# Reading an Interface: Two Helices on a Mixed Aromatic and Polar Surface

The target is a phage ABA sandwich domain-containing protein from Sporomusaceae, and the binder is a 65-residue minibinder. The structures and the outcomes here are all computed, not measured, so every statement about binding is a prediction.

Target sequence: MNEKFLQMKPGRDLDIAVALEVMGFIWLKHLLQFSAELAVKWLGTPADIEQSGGVYTALTKESEMVSLKLRENFDEAVPAFSTEMGSAQKVIEHMNAIGYVYNLENRIVECQSVYYASFKKDGIQSEVASAGFATELEAIAKAALVAVLSDREK

The site poses a mixed chemical problem. Aromatic residues of the target (Phe25, Phe34, Trp42, Tyr56, Phe74) and aliphatic ones (Leu28, Leu32, Val40) offer greasy surface. Among them sit polar and charged groups: His30, Gln33, Asp48, Arg71, Glu76 and Lys90. A binder has to cover the first kind without stranding the second.

Starting binder: SYLKMLLERLSKTEDEIAELLKELEETDDDDEREELIDEIKDKFEELEDIFRQIMKYFRKAYENQ

Predicted structure:
Amino acid sequence: MNEKFLQMKPGRDLDIAVALEVMGFIWLKHLLQFSAELAVKWLGTPADIEQSGGVYTALTKESEMVSLKLRENFDEAVPAFSTEMGSAQKVIEHMNAIGYVYNLENRIVECQSVYYASFKKDGIQSEVASAGFATELEAIAKAALVAVLSDREK
Amino acid sequence: SYLKMLLERLSKTEDEIAELLKELEETDDDDEREELIDEIKDKFEELEDIFRQIMKYFRKAYENQ
């Protein structure tokens, strides 16, 4: 089990992990036409490449690039999977579409709500209980990562 | 379409920066160079705004799937 994701806080880094590992996002680039080395990169989907008519391409290897500040810090490119319910709902819908059944439990531990989420494939014995988290959104994001990465290792 | 308009603005702004950079390379006068540098900085700010709008477009399109 890759425990580094479990220690991530809700926010950009966790959302990037969910985007890349669960939701099929990839790094995209646009090389600025006045430079052979300056590019903007951001997180997006293969469909964005097609919609741009090839102006944006997949970043297969990061060469030396000078980026505009946008690509490193702008939230507009990365859906807020771990902090917004609408984005978290898309994670649930995606996991359902690829064969997982979603479950969420809320328990009170030391006078605080603690959330336990899981994604399990039909007809498969569940993994041992997942860790509990302070929000349901964090729980959903991390449960999806655990499920996908565990399945990938088999 | 809106995305096509943004992509055309992107290409046009990149062309304008290329022209300004060429003009800067050919200009020796310090005052003219300073004005060109300010124009280039303004164009990079416009470029940043165009990228933000394109990225908002793709994120909104994703959210509406």

The starting binder meets this surface with two helices. On helix 1, Leu3, Leu7, Leu10, Glu14, Ile17 and Leu21 face the target. On helix 2, the contacts run from Phe44 to Tyr62. This design is the first running best, and each variant below is made from the running best of its moment.

## Glu14Asp, Asp15Glu, Ile17Leu

Status of Glu14Asp, Asp15Glu and Ile17Leu together: predicted affinity diminished versus the running best, which stays in place. All three mutations are on helix 1. Glu14 hydrogen-bonds to the target's His30 and to the backbone of Gln33. Asp14 keeps a bond to that backbone but loses His30. Residue 15 merely grazes Gln33 in either form, and residue 17 stays on Phe34. The shorter acid may be the weak point, though the three mutations are not separated.

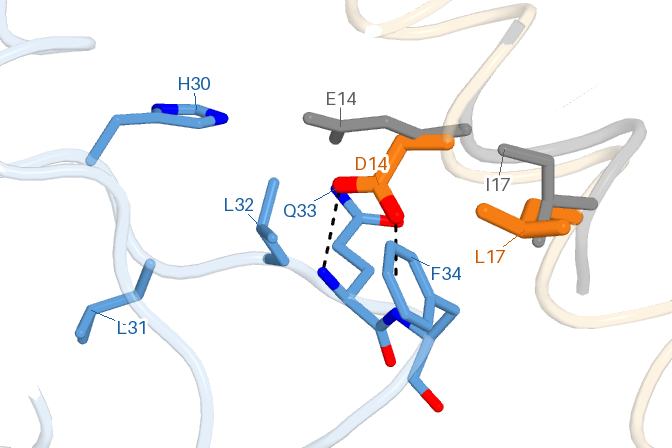
Glu14Asp and Ile17Leu near target residues His30, Leu31, Leu32, Gln33 and Phe34, with the old side chains gray, the new ones orange and the target's residues blue. Throughout, dashed lines are the polar contacts of just the one model drawn; the text follows the consensus of the predictions, so the two can differ.

## Ile54Phe

For the Ile54Phe variant, the predicted strength of binding shrinks, and the running best is unchanged. Residue 54, on helix 2, rests on the target's Tyr56 both before and after. Elsewhere, the binder's Glu14 gives up its hydrogen bond to the backbone of Gln33. Perhaps the bulkier phenylalanine disturbs the fit, since the contact it makes itself is no different in kind.

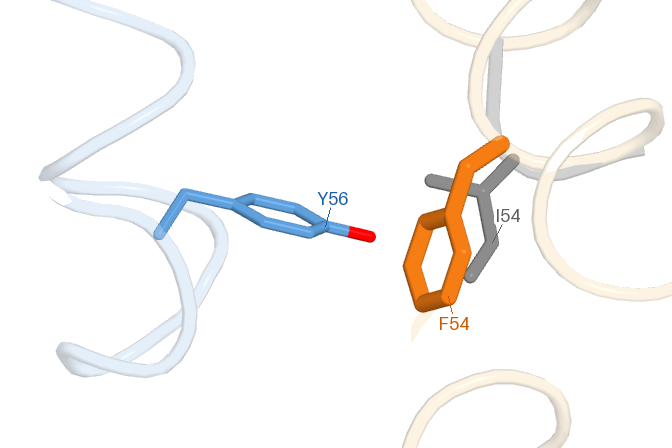
Ile54Phe beside the target's Tyr56.

## Arg52Val

With Arg52Val, binding is predicted to come out stronger than for the running best, so Val52 is carried forward. On helix 2, Arg52 forms a salt bridge with the target's Glu76; Val52 gives that up and lies against Phe74 instead. Nearby, the binder's Ile54 and Phe58 both gain contact with Trp42. A likely reason is that a small hydrophobic side chain suits this aromatic patch better than a charged one does.

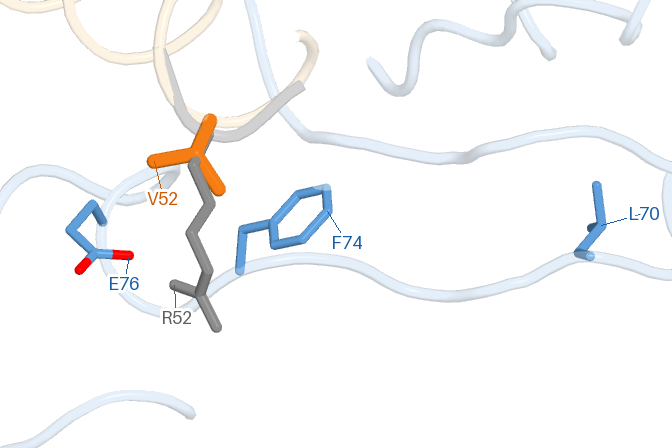
Arg52Val with target residues Leu70, Phe74 and Glu76.

## Glu14Ile, Ala18Leu, Gln65Lys

The way I see it, Glu14Ile, Ala18Leu and Gln65Lys together are a large predicted loss for binding, and the running best stands. In that design, Glu14 hydrogen-bonds to the target's His30 and Gln33, Ala18 touches Phe34, and Gln65, at the far end of the chain, only brushes Lys90. The variant has no reliably modelled pose, so its new contacts cannot be read. Isoleucine cannot hydrogen-bond through its side chain, which may matter, but the mutations arrive together and none can be singled out.

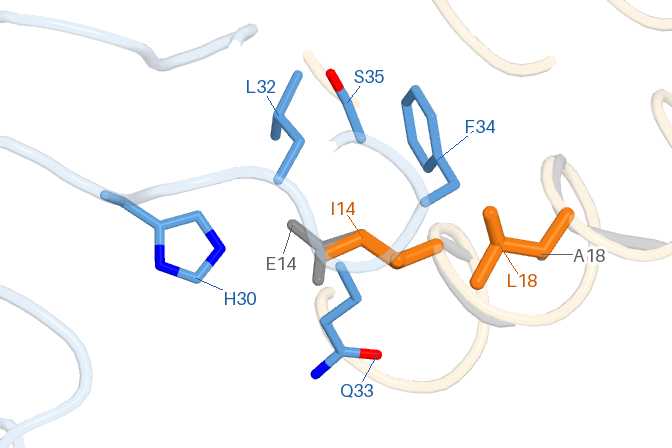
Glu14Ile and Ala18Leu, with the variant laid onto the earlier design's pose, near target residues His30, Leu32, Gln33, Phe34 and Ser35.

## Asp15Ser, Leu21Phe, Lys41Arg

By the model's reckoning, the variant with Asp15Ser, Leu21Phe and Lys41Arg is about as good a binder as the running best, which is kept. Position 21, on helix 1, contacts the target's Phe34 as leucine or as phenylalanine. Position 15 stays at the edge near Gln33, and position 41, on helix 2, has no steady target contact in either form. The binder's Arg59 gains hydrogen bonds to the backbone of Asp75 and Val78, yet no clear predicted benefit follows.

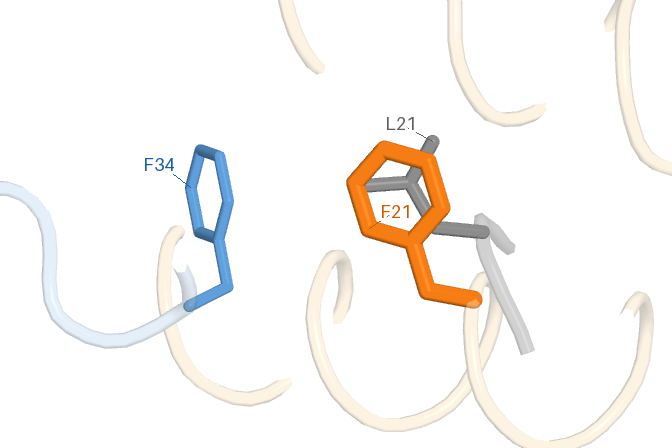
Leu21Phe beside the target's Phe34.

## Gln65Thr

Predicted affinity after Gln65Thr stands level with that of the running best, which is kept. This residue lies in the loop at the binder's C-terminal end. Glutamine and threonine alike make only marginal contact with the target's Lys90, so the position probably carries little of the interface.

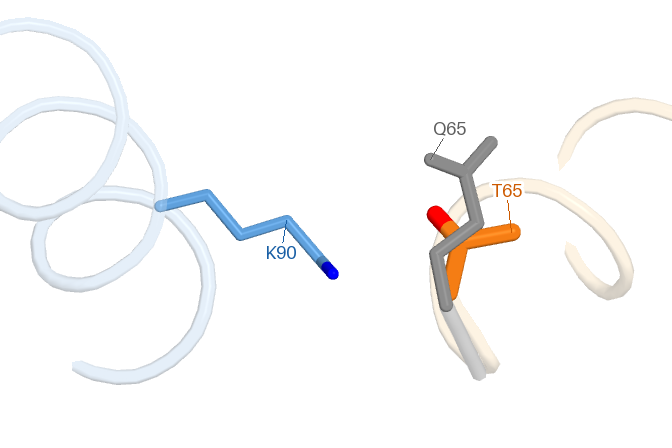
Gln65Thr near the target's Lys90.

## Glu14Ser

Status of Glu14Ser: predicted affinity greatly diminished versus the running best, which remains. Here position 14 changes alone. Glu14 hydrogen-bonds to the target's His30 and Gln33 and lies against Leu32 and Phe34. With serine, the model settles on no dependable pose, so there are no new contacts to compare. Serine is shorter and uncharged, and probably cannot stand in for glutamate among these neighbors.

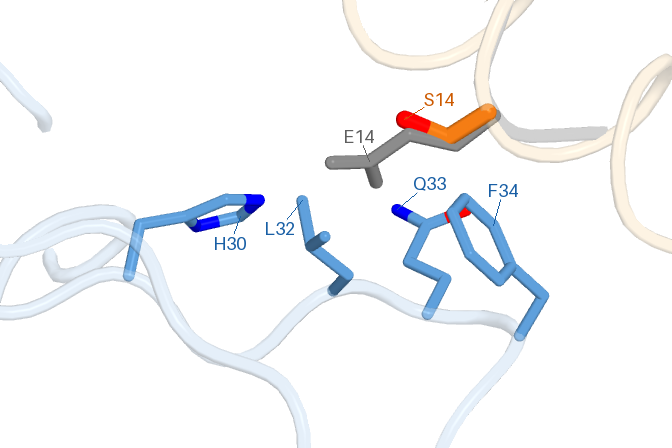
Glu14Ser, with the variant laid onto the earlier design's pose, near target residues His30, Leu32, Gln33 and Phe34.

## Phe58Tyr

For the Phe58Tyr variant, the predicted strength of binding shrinks, and the running best is retained. On helix 2, Phe58 touches the target's Trp42, Asp48, Gln51 and Tyr56. Tyr58 keeps Asp48 and Tyr56 but loses Trp42 and Gln51, and the binder's Ile54 also comes away from Trp42. The added hydroxyl may be unwelcome in a spot that phenylalanine already fills.

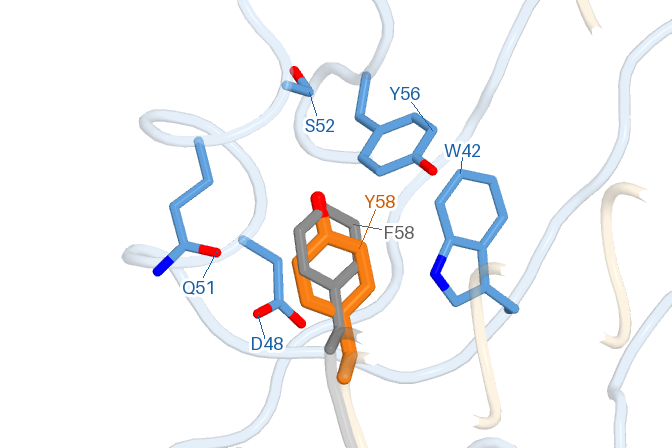
Phe58Tyr with target residues Trp42, Asp48, Gln51, Ser52 and Tyr56.

## Leu10Gln, Lys41Glu, Met55Gly

With Leu10Gln, Lys41Glu and Met55Gly, binding is predicted to come out about equal to the running best, which does not change. On helix 1, Leu10 rests on the target's His30, while Gln10 hydrogen-bonds to both His30 and Tyr56. On helix 2, Met55 contacts Trp42, Glu76 and Ala77, and Gly55 leaves only traces of this. Residue 41 stays clear of the target. New polar contacts may be offsetting lost packing, but the combination cannot show it.

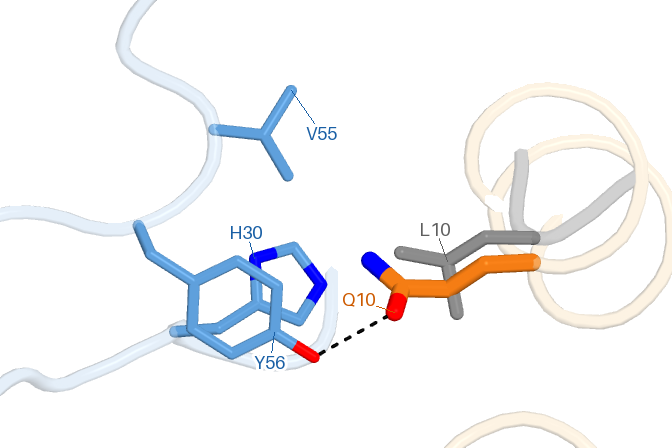
Leu10Gln near target residues His30, Val55 and Tyr56.

## Met55Gly

The way I see it, Met55Gly on its own is a predicted gain for binding, and Gly55 joins Val52 in the running best. The contacts do not explain this. Gly55 barely meets the target's Trp42, and the binder's Phe51 and Ile54 lose contacts with Tyr56 and Trp42 respectively. One possibility is that methionine's bulk is a poor fit here.

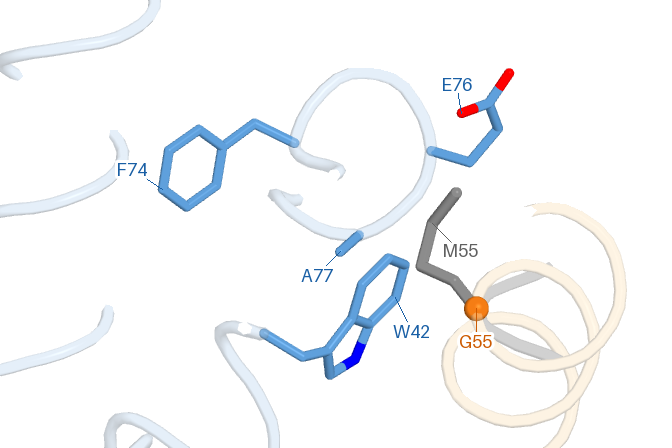
Met55Gly with target residues Trp42, Phe74, Glu76 and Ala77.

## Glu14Asp, Ile54Val, Glu63Gln

By the model's reckoning, the variant with Glu14Asp, Ile54Val and Glu63Gln is a far weaker binder than the running best, which stays. Before the change, Glu14 hydrogen-bonds to the target's His30 and Gln33, Ile54 covers Tyr56, and Glu63, near the end of helix 2, bonds to Lys90 through its own backbone. The variant gives no trustworthy pose. The shorter acid at 14 is a plausible contributor, but the loss belongs to the set.

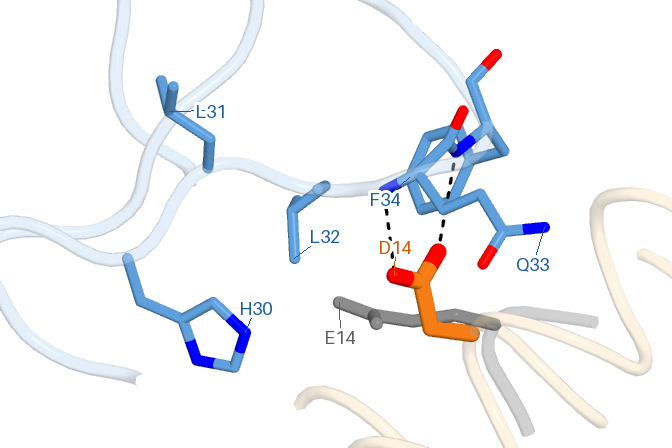
Glu14Asp near target residues His30, Leu31, Leu32, Gln33 and Phe34.

## Asp15Glu, Phe51Tyr, Ala61Met

Predicted affinity after Asp15Glu, Phe51Tyr and Ala61Met stands below that of the running best, which holds. Phe51, on helix 2, packs against the target's His30, Leu32 and Val40; Tyr51 keeps only Val40. Residues 15 and 61 remain peripheral, near Gln33 and Gln51. Tyrosine's extra polarity may suit this largely greasy pocket poorly, although the variant does not test it alone.

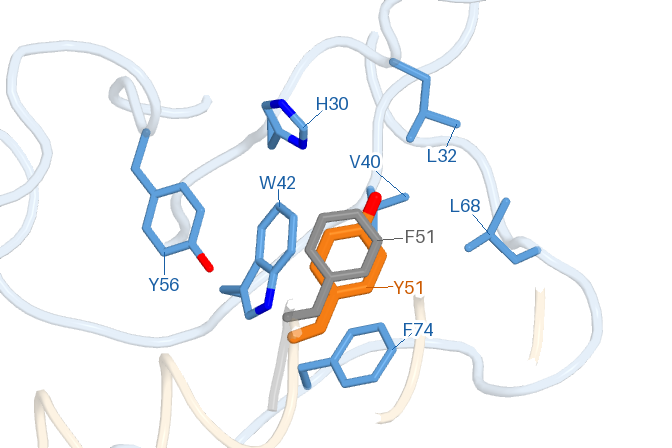
Phe51Tyr with target residues His30, Leu32, Val40, Trp42, Tyr56, Leu68 and Phe74.

## Phe44Met, Glu48Asp, Tyr57Gln

Status of Phe44Met, Glu48Asp and Tyr57Gln: predicted affinity improved over the running best, so all three are carried forward. They lie on helix 2. Met44 keeps the target's Phe34 and adds Arg71. Asp48 preserves the salt bridge with Arg71 and also touches Phe74. Position 57 goes from a faint contact with Gln51 to none. Keeping the acid opposite Arg71 makes sense by charge, but which mutation brings the gain is not settled.

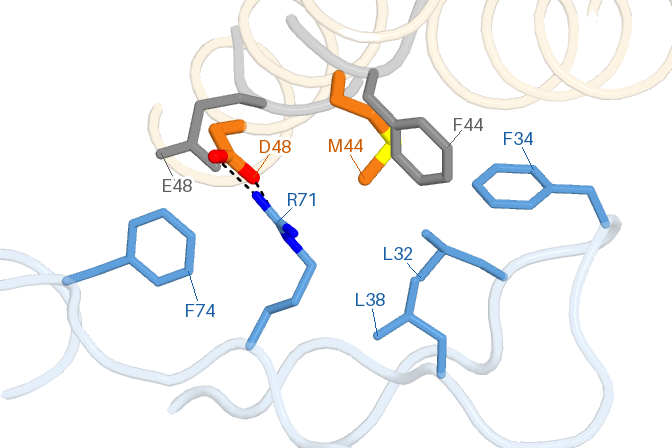
Phe44Met and Glu48Asp with target residues Leu32, Phe34, Leu38, Arg71 and Phe74.

## Met44Phe

For the Met44Phe variant, the predicted strength of binding persists, and Met44 stays in the running best. Phenylalanine returns to position 44 while Asp48 and Gln57 remain. Both side chains cover the target's Phe34 and Arg71. Either hydrophobic residue seems to serve, which suggests that the preceding gain owes more to Asp48, Gln57 or the pair.

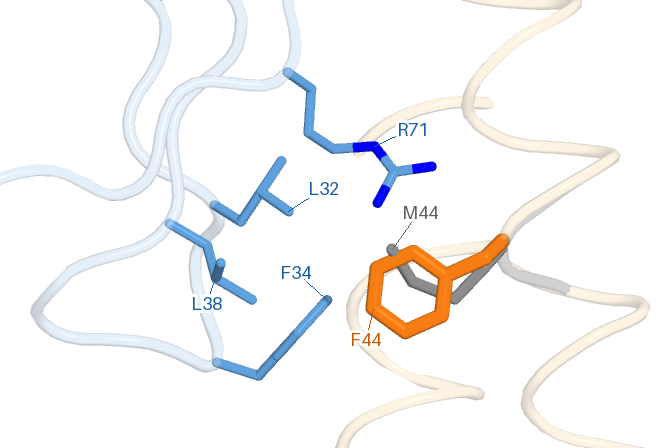
Met44Phe with target residues Leu32, Phe34, Leu38 and Arg71.

## Phe58Leu

With Phe58Leu, binding is predicted to come out weaker than for the running best, which is kept. Phe58 now touches the target's Leu28, Asp48, Ser52 and Tyr56. Leu58 holds Asp48 and Tyr56 and swaps the others for Trp42 and Gln51. Elsewhere, the binder's Leu10 loses His30 and Val52 loses Glu76. Leucine has no aromatic ring, which may be what this spot misses.

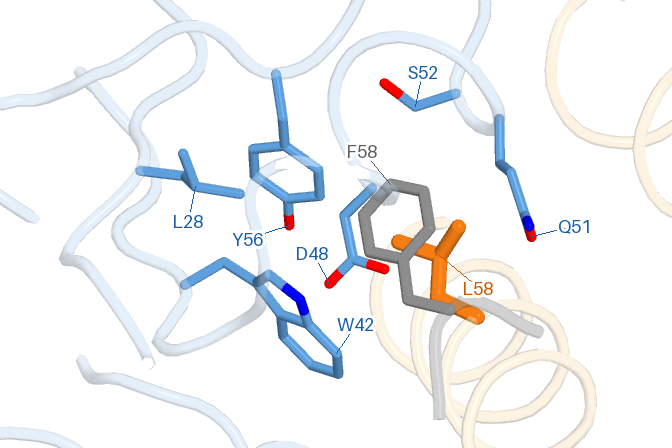
Phe58Leu with target residues Leu28, Trp42, Asp48, Gln51, Ser52 and Tyr56.

## Leu7Tyr

The way I see it, Leu7Tyr is a large predicted loss for binding, and the running best is unchanged. On helix 1, both Leu7 and Tyr7 contact the target's Ser52 and Val55, so the local contacts do not account for the drop. The binder's Phe58 does shift, leaving Leu28 and Ser52 for Trp42. Tyrosine's greater size may force some of this rearrangement.

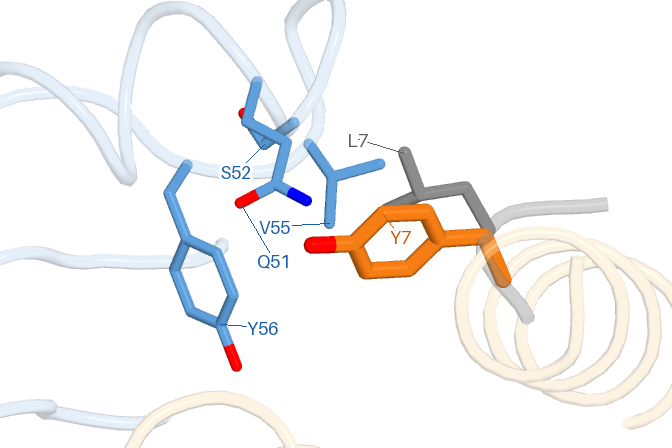
Leu7Tyr with target residues Gln51, Ser52, Val55 and Tyr56.

## The Best Design and What This Target Wants

The overall best is the starting binder with Phe44Met, Glu48Asp, Arg52Val, Met55Gly and Tyr57Gln, and it is predicted to bind far more strongly than the start.

Final binder: SYLKMLLERLSKTEDEIAELLKELEETDDDDEREELIDEIKDKMEELDDIFVQIGKQFRKAYENQ

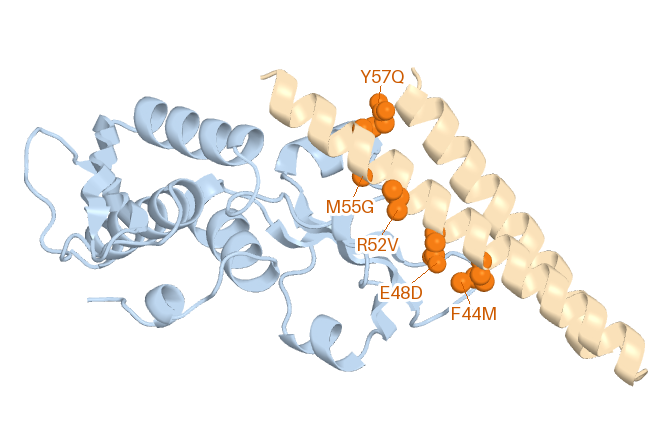
The whole final complex, with the target pale blue, the binder pale orange and the side chains that differ from the start shown as orange spheres.

On helix 1, the predictions favor glutamate at 14, facing the target's His30 and Gln33. Serine alone costs a great deal there, and aspartate and isoleucine appear only in losing combinations. Leucine is favored at 7 over tyrosine. Position 21 appears to accept leucine or phenylalanine.

On helix 2, the predictions favor phenylalanine at 58, since tyrosine and leucine both do worse, and probably at 51, where tyrosine is tried only in company. Isoleucine at 54 is preferred to phenylalanine. Valine at 52 suits the aromatic surface near Phe74 better than arginine, and glycine at 55 beats methionine for reasons the contacts leave open. Position 44 wants a hydrophobic side chain, methionine or phenylalanine. An acid at 48 pairs with the target's Arg71, with aspartate perhaps the better choice.

What to avoid, then, is shortening or neutralizing Glu14, adding a hydroxyl at 58, or adding bulk at 7 and 54. The loop residue at 65 matters little between glutamine and threonine. The broader lesson is to match greasy with greasy and charge with charge, and to remember that a longer list of contacts does not guarantee a better predicted binder.